Biochemist: This site on a C-type lectin domain-containing protein from Pelodiscus sinensis is rich in glycine and serine, with a tyrosine and a few charges. How does a binder grip so much backbone and hydroxyl chemistry?

The target: MCSPPGLPAACCPDDWIKIQRECFYFSKAQGDWTNGQNSCSSLNASLAWIDSPEVLGSLLPYPGKLDHWIGLRKDTVGVWRWVNGTEFDHRFQIQGGAYCVYLDKEVKVISSSCSTERKWICSKL

The starting 80-residue minibinder: LEVVIRVKESKLSREQRSKIDELLDLARMKGYIILRIKEEEEEEGGKEVKWIRIRIKPKSEKVKKKAEKVVKKIKKIIAQ

Backbone model:
Amino acid sequence: MCSPPGLPAACCPDDWIKIQRECFYFSKAQGDWTNGQNSCSSLNASLAWIDSPEVLGSLLPYPGKLDHWIGLRKDTVGVWRWVNGTEFDHRFQIQGGAYCVYLDKEVKVISSSCSTERKWICSKL
Amino acid sequence: LEVVIRVKESKLSREQRSKIDELLDLARMKGYIILRIKEEEEEEGGKEVKWIRIRIKPKSEKVKKKAEKVVKKIKKIIAQ
């Protein structure tokens, strides 16, 4: 049983997964990081904002065997920033020196070229 | 003219892969190249092997030589 929209424990749409107070969607399509962000925006969401290692761990059962973009990217001055504008506070480690961030099948947080085709994860509150 | 580079993921150290990705992103952001990267799995001897396919094209004729230099740098990193 789920709460009405607009409350902290709101229901997630069909095919979305609730983890804590957010809804997550794992794309069936692939594309570069920007394709993922545009797709999530069309669903009134954004590339996934993951604000704790606990939420990361809760995603483990869902990725299948493919890597997924999330809403974390290095900006033009070299600062890691979430798509909502929040600066990344380094509560988990990002592997690699590239500019866009994805989760691998083991939910490791890895950077790679933003032009790599991957599935993506959307989130919304 | 499009250049396609294919390399097994297992042949690259984490450091090599990171340098390649960073160089490619910087070249794209500088307007030298149009870039698409795809990771493909193929069966070899009953095992899955992941390949990285990098497609690089100069953004315009004006930057063709700069794009060629990017391709050379990528190939050099792969060969290290």

Structural biologist: All structures and binding outcomes here are computed predictions, not experimental measurements. The binder's first helix lies along target Gly97, Tyr99 and Ser112 to Ser115, while its second strand pairs with target Ser115 and Glu117. Each trial modifies the running best and is compared with it.

Biochemist: What do Ile37Trp and Glu39Gln do in that strand?

Structural biologist: Binder Ile37 makes the backbone pairing, Glu39 forms a salt bridge with target Arg118, and both touch target Thr116. Together the substitutions are predicted to be strongly deleterious. No reliable pose emerges. Added bulk or lost charge could be responsible.

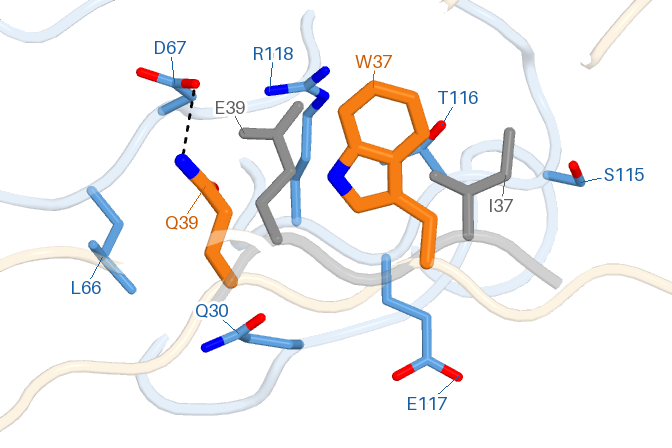
Ile37Trp and Glu39Gln near target Thr116, Glu117 and Arg118, with old side chains gray, new ones orange and target residues blue. Here and below, any dashes link polar atoms that lie close in one sampled model; the text counts only contacts that most of the models share.

Biochemist: And Arg17Met, in the first helix?

Structural biologist: Binder Arg17 sits near another positive charge, target Arg118. Replacing it is expected to hurt badly. Methionine finds no lasting contact, and the contacts don't explain why removing an apparent repulsion costs so much.

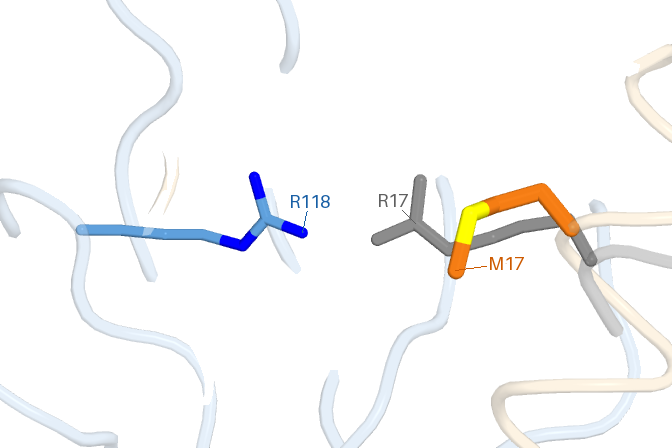
Arg17Met beside target Arg118.

Biochemist: What about Asp21Thr, a turn along?

Structural biologist: The aspartate rests against target Ser112 and Ser113. This substitution is predicted to be highly deleterious. Threonine touches target Ala98 and Ser113, while other contacts vanish, including binder Ser18's hydrogen bond to target Gly97. The branched side chain may shift the helix.

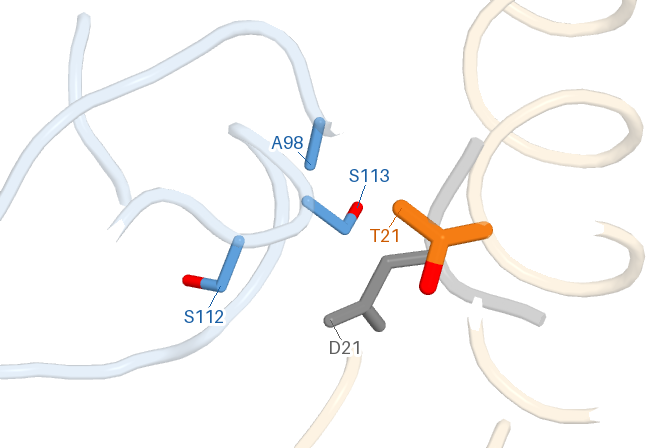
Asp21Thr with target Ala98, Ser112 and Ser113.

Biochemist: How do Arg14Glu and Leu26Gln fare together?

Structural biologist: In the same helix, Arg14 has no stable partner and Leu26 leans on target Tyr99. The pair is expected to hurt. Glutamate also finds no partner, glutamine still meets the tyrosine, and binder Arg36 stops packing against target Glu117. A polar amide may suit the ring less, though neither substitution is isolated.

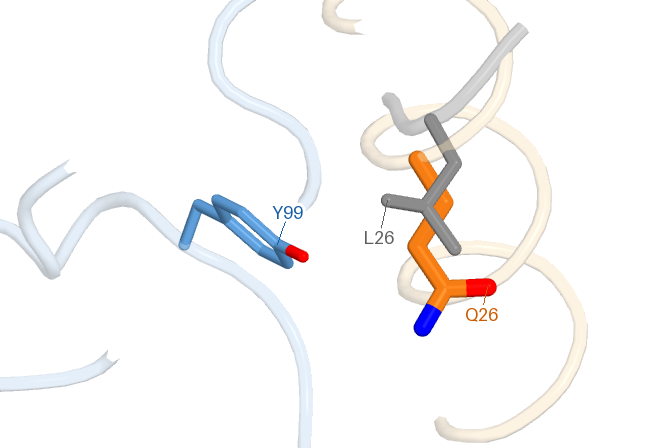
Leu26Gln beside target Tyr99.

Biochemist: Suppose Glu22Gln comes with Ile37Ala?

Structural biologist: Glu22, on the binder's helix, grazes target Gly97, Ala98 and Tyr99, while binder Ile37 covers target Thr116. The predicted effect is severely deleterious, with no dependable placement of the binder. Alanine may be too small to support the strand pairing, but the glutamine could contribute.

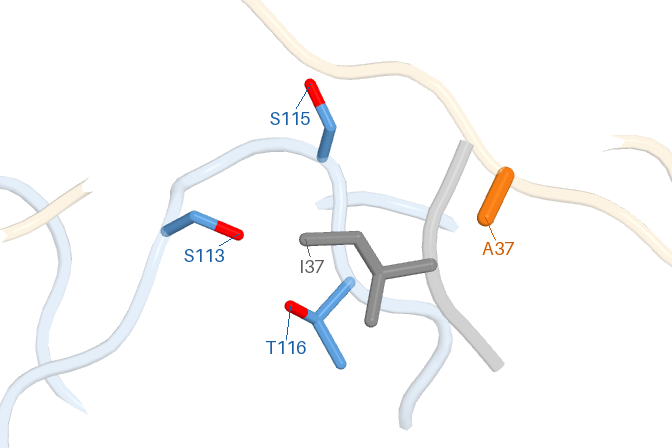
Ile37Ala near target Ser113, Ser115 and Thr116.

Biochemist: And Glu22Met alone?

Structural biologist: That glutamate only skims the target's Gly97 to Tyr99 stretch, and the change is predicted to be neutral. Methionine skims the same residues, suggesting that the charge matters little. The starting design remains the running best.

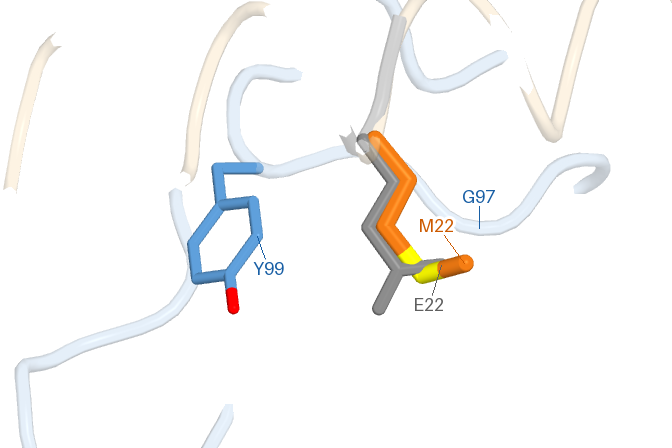
Glu22Met near target Gly97 and Tyr99.

Biochemist: What does Arg17Asn do?

Structural biologist: It again removes the positive charge near target Arg118, and is expected to hurt greatly. Asparagine holds no steady contact. With both polar and nonpolar replacements disfavored, arginine may have a role the contacts miss, perhaps within the binder.

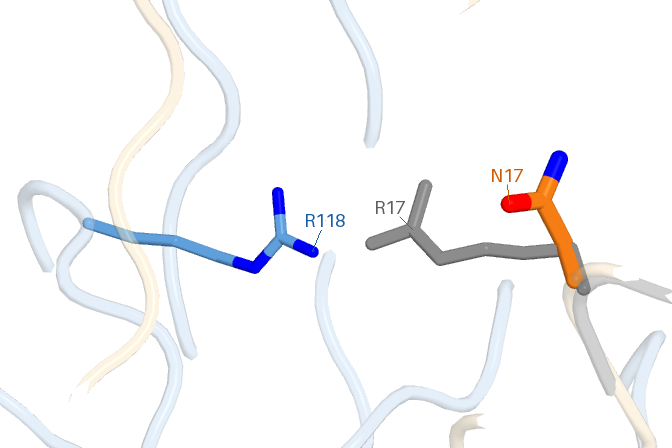
Arg17Asn beside target Arg118.

Biochemist: How about Ser18Glu with Leu26Ile?

Structural biologist: On the helix, Ser18 hydrogen-bonds to the backbone of target Gly97, and Leu26 touches target Tyr99. This combination is predicted to be strongly deleterious. Isoleucine keeps the tyrosine contact, but glutamate lies against target Gly96 without the hydrogen bond. Its carboxylate cannot donate one, which may be part of the cost.

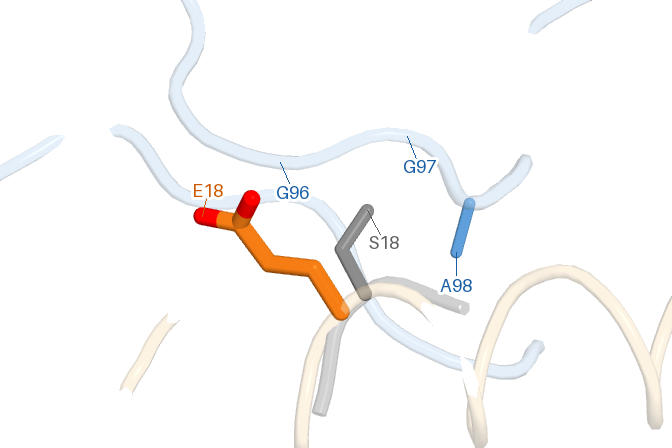
Ser18Glu with target Gly96, Gly97 and Ala98.

Biochemist: And Leu26Met with Lys50Arg?

Structural biologist: The leucine meets target Tyr99, and Lys50, in the binder's third strand, forms a salt bridge with target Asp67. These substitutions are expected to hurt. Arginine preserves the bridge, while methionine only brushes the ring, so looser packing is a plausible cause.

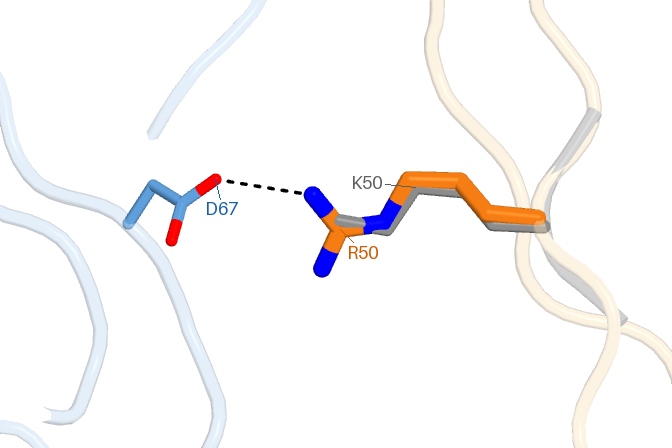
Lys50Arg beside target Asp67.

Biochemist: What happens with Glu39Gly?

Structural biologist: This second-strand glutamate touches target Thr116 and pairs with target Arg118, although it also lies near the target's negative Asp67. A large deleterious effect is predicted. Glycine retains none of those contacts, and its flexibility may also loosen the strand.

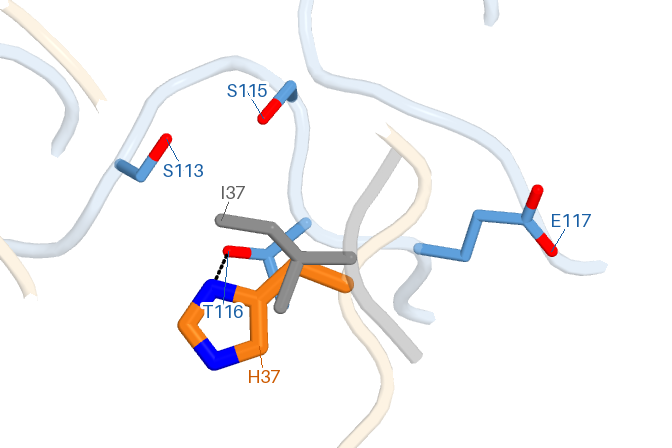
Ile37His near target Ser113, Ser115, Thr116 and Glu117.

Biochemist: And Ile37His?

Structural biologist: Binder Ile37 pairs through its backbone with target Ser115 and Glu117 and rests on target Thr116. Histidine is expected to hurt severely, leaving no trustworthy pose. This single substitution shows that the side chain matters, probably because branched isoleucine favors strand geometry and fits against the threonine.

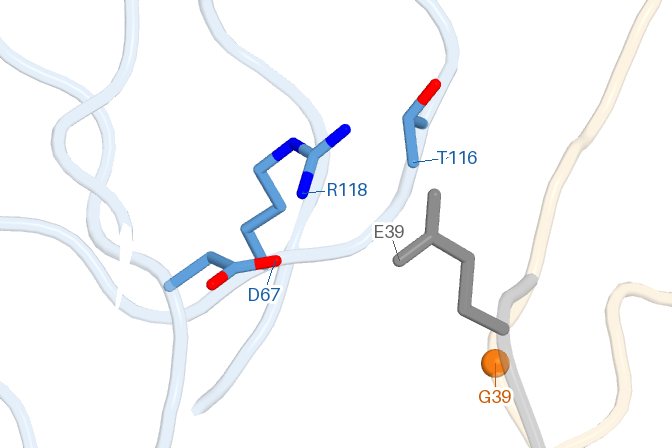
Glu39Gly with target Asp67, Thr116 and Arg118.

Biochemist: What about Glu39Val?

Structural biologist: It replaces the glutamate that reaches target Thr116 and Arg118, and is predicted to be deleterious, though less so than glycine. Valine just grazes the threonine and makes no salt bridge. It probably supports the strand better than glycine without replacing the charge.

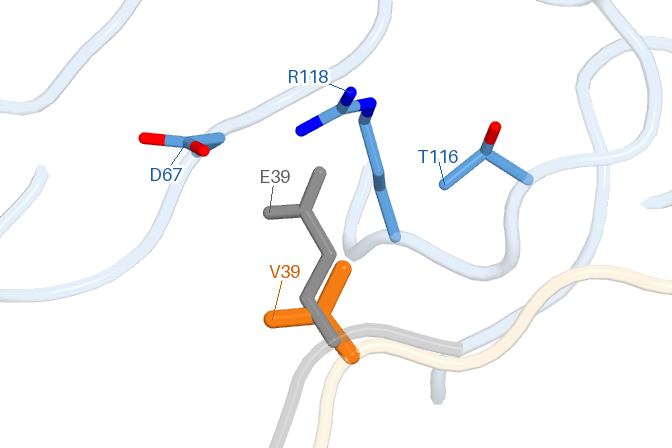
Glu39Val with target Asp67, Thr116 and Arg118.

Biochemist: How does Arg14Phe fare?

Structural biologist: This helix arginine has no persistent contact with the target. The substitution is predicted to be beneficial and joins the running best. Phenylalanine settles against target Gln95, Gly96 and Ile110. Its ring likely extends the interface by covering flat backbone and a nonpolar side chain.

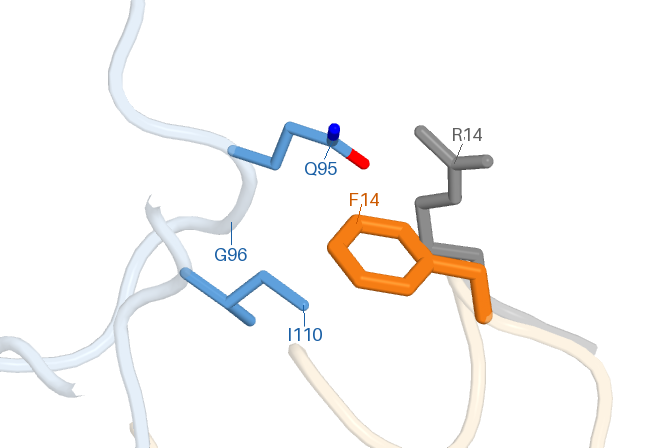
Arg14Phe with target Gln95, Gly96 and Ile110.

Biochemist: On that background, what do Glu22Lys and Lys38Arg do?

Structural biologist: Binder Glu22 now rests on target Gly97, and Lys38, in the second strand, scarcely reaches target Glu117. The pair is predicted to be neutral and is not kept. The new lysine retains the glycine contact, and arginine forms a salt bridge with target Glu117. Such a bridge may barely repay the cost of displacing water.

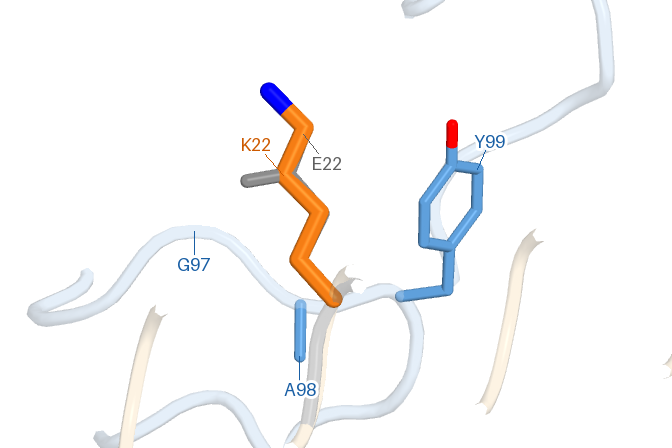
Glu22Lys near target Gly97, Ala98 and Tyr99.

Biochemist: And Asp25Tyr?

Structural biologist: This helix aspartate nestles against target Tyr99 and Ser113, hydrogen-bonding to that serine and to the backbone of target Tyr99 and Cys114. Tyrosine is expected to hurt greatly. No credible pose remains, probably because the large ring cannot fit or reproduce those bonds.

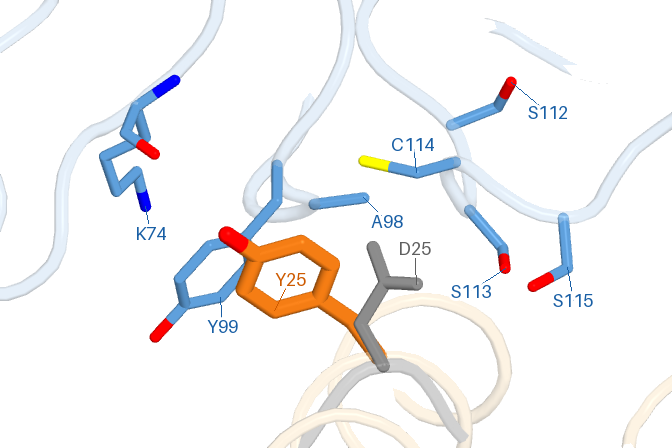
Asp25Tyr laid onto the earlier design's pose, near target Tyr99, Ser113 and Cys114.

Biochemist: What about Ser18Gln with Glu22Val?

Structural biologist: Both old helix residues meet target Gly97, the serine through a hydrogen bond. The pair is expected to help, and both enter the running best. Glutamine touches target Gly96 and hydrogen-bonds to the backbone of target Gly97, Ala98 and Ser111, plus the Ser111 side chain. Valine sits against target Ala98. Binder Asp21 gains a bond to the backbone of target Ser113, while binder Asp25 loses its bond to target Tyr99. An amide both donates and accepts hydrogen bonds, which may explain the contrast with glutamate at binder position 18, but valine could share the credit.

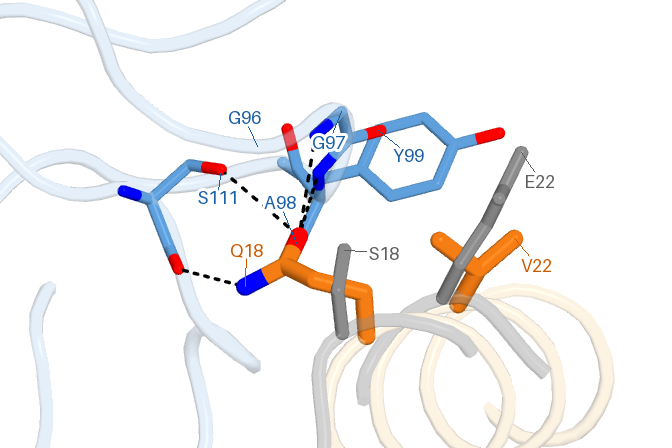
Ser18Gln and Glu22Val with target Gly96, Gly97, Ala98 and Ser111.

Biochemist: And Phe14Asp with Asp21Gly?

Structural biologist: The phenylalanine covers target Gln95, Gly96 and Ile110, and binder Asp21 engages target Ser112 and Ser113. The change is predicted to be strongly deleterious. The new aspartate has no stable partner, glycine merely brushes target Ala98, and binder Gln18 loses its bonds to target Gly97 and Ala98. Stripping two contact points probably unsettles the helix, although their shares can't be separated.

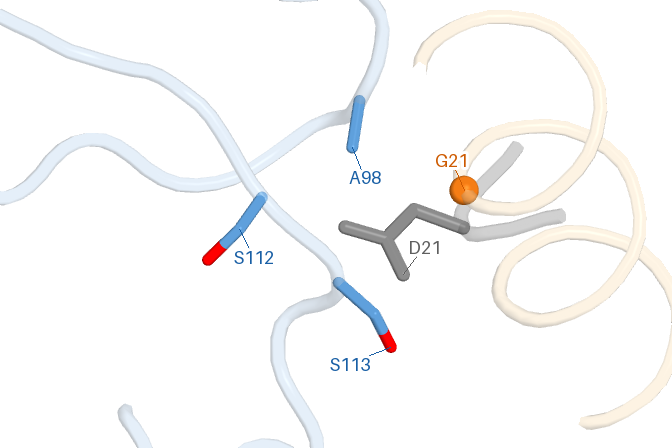
Asp21Gly near target Ala98, Ser112 and Ser113.

Biochemist: Which design comes out best overall?

Structural biologist: The one carrying Arg14Phe, Ser18Gln and Glu22Val. Together they are predicted to be strongly beneficial relative to the start, and the interface is modelled with confidence.

Its sequence: LEVVIRVKESKLSFEQRQKIDVLLDLARMKGYIILRIKEEEEEEGGKEVKWIRIRIKPKSEKVKKKAEKVVKKIKKIIAQ

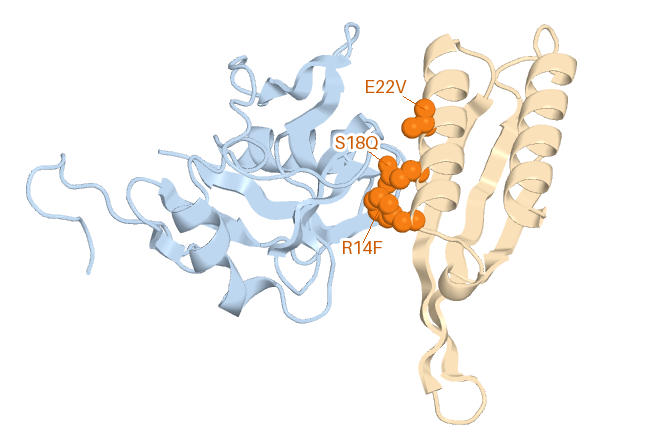
The whole final complex, with the target pale blue, the binder pale orange and side chains that differ from the start as orange spheres.

Biochemist: So what does this target want from a binder?

Structural biologist: The predictions favor a helix and a strand working together. On the binder's helix, they favor an aromatic ring at 14 against target Gly96 and Ile110, and glutamine at 18 to bond with exposed backbone, alongside valine at the otherwise tolerant 22. Compact aspartates at 21 and 25 suit the target's serine stretch, and Leu26 and Met29 supply nonpolar contact with target Tyr99. Binder Arg17 is preferred too, for reasons that remain unclear.

On the binder's strands, they favor isoleucine at 37 for the backbone pairing and glutamate at 39 facing target Arg118, with a positive residue at 50 retained opposite target Asp67. They argue against rings at 25 or 37, against glycine or valine at 39, and against removing a charge simply because a like charge sits nearby.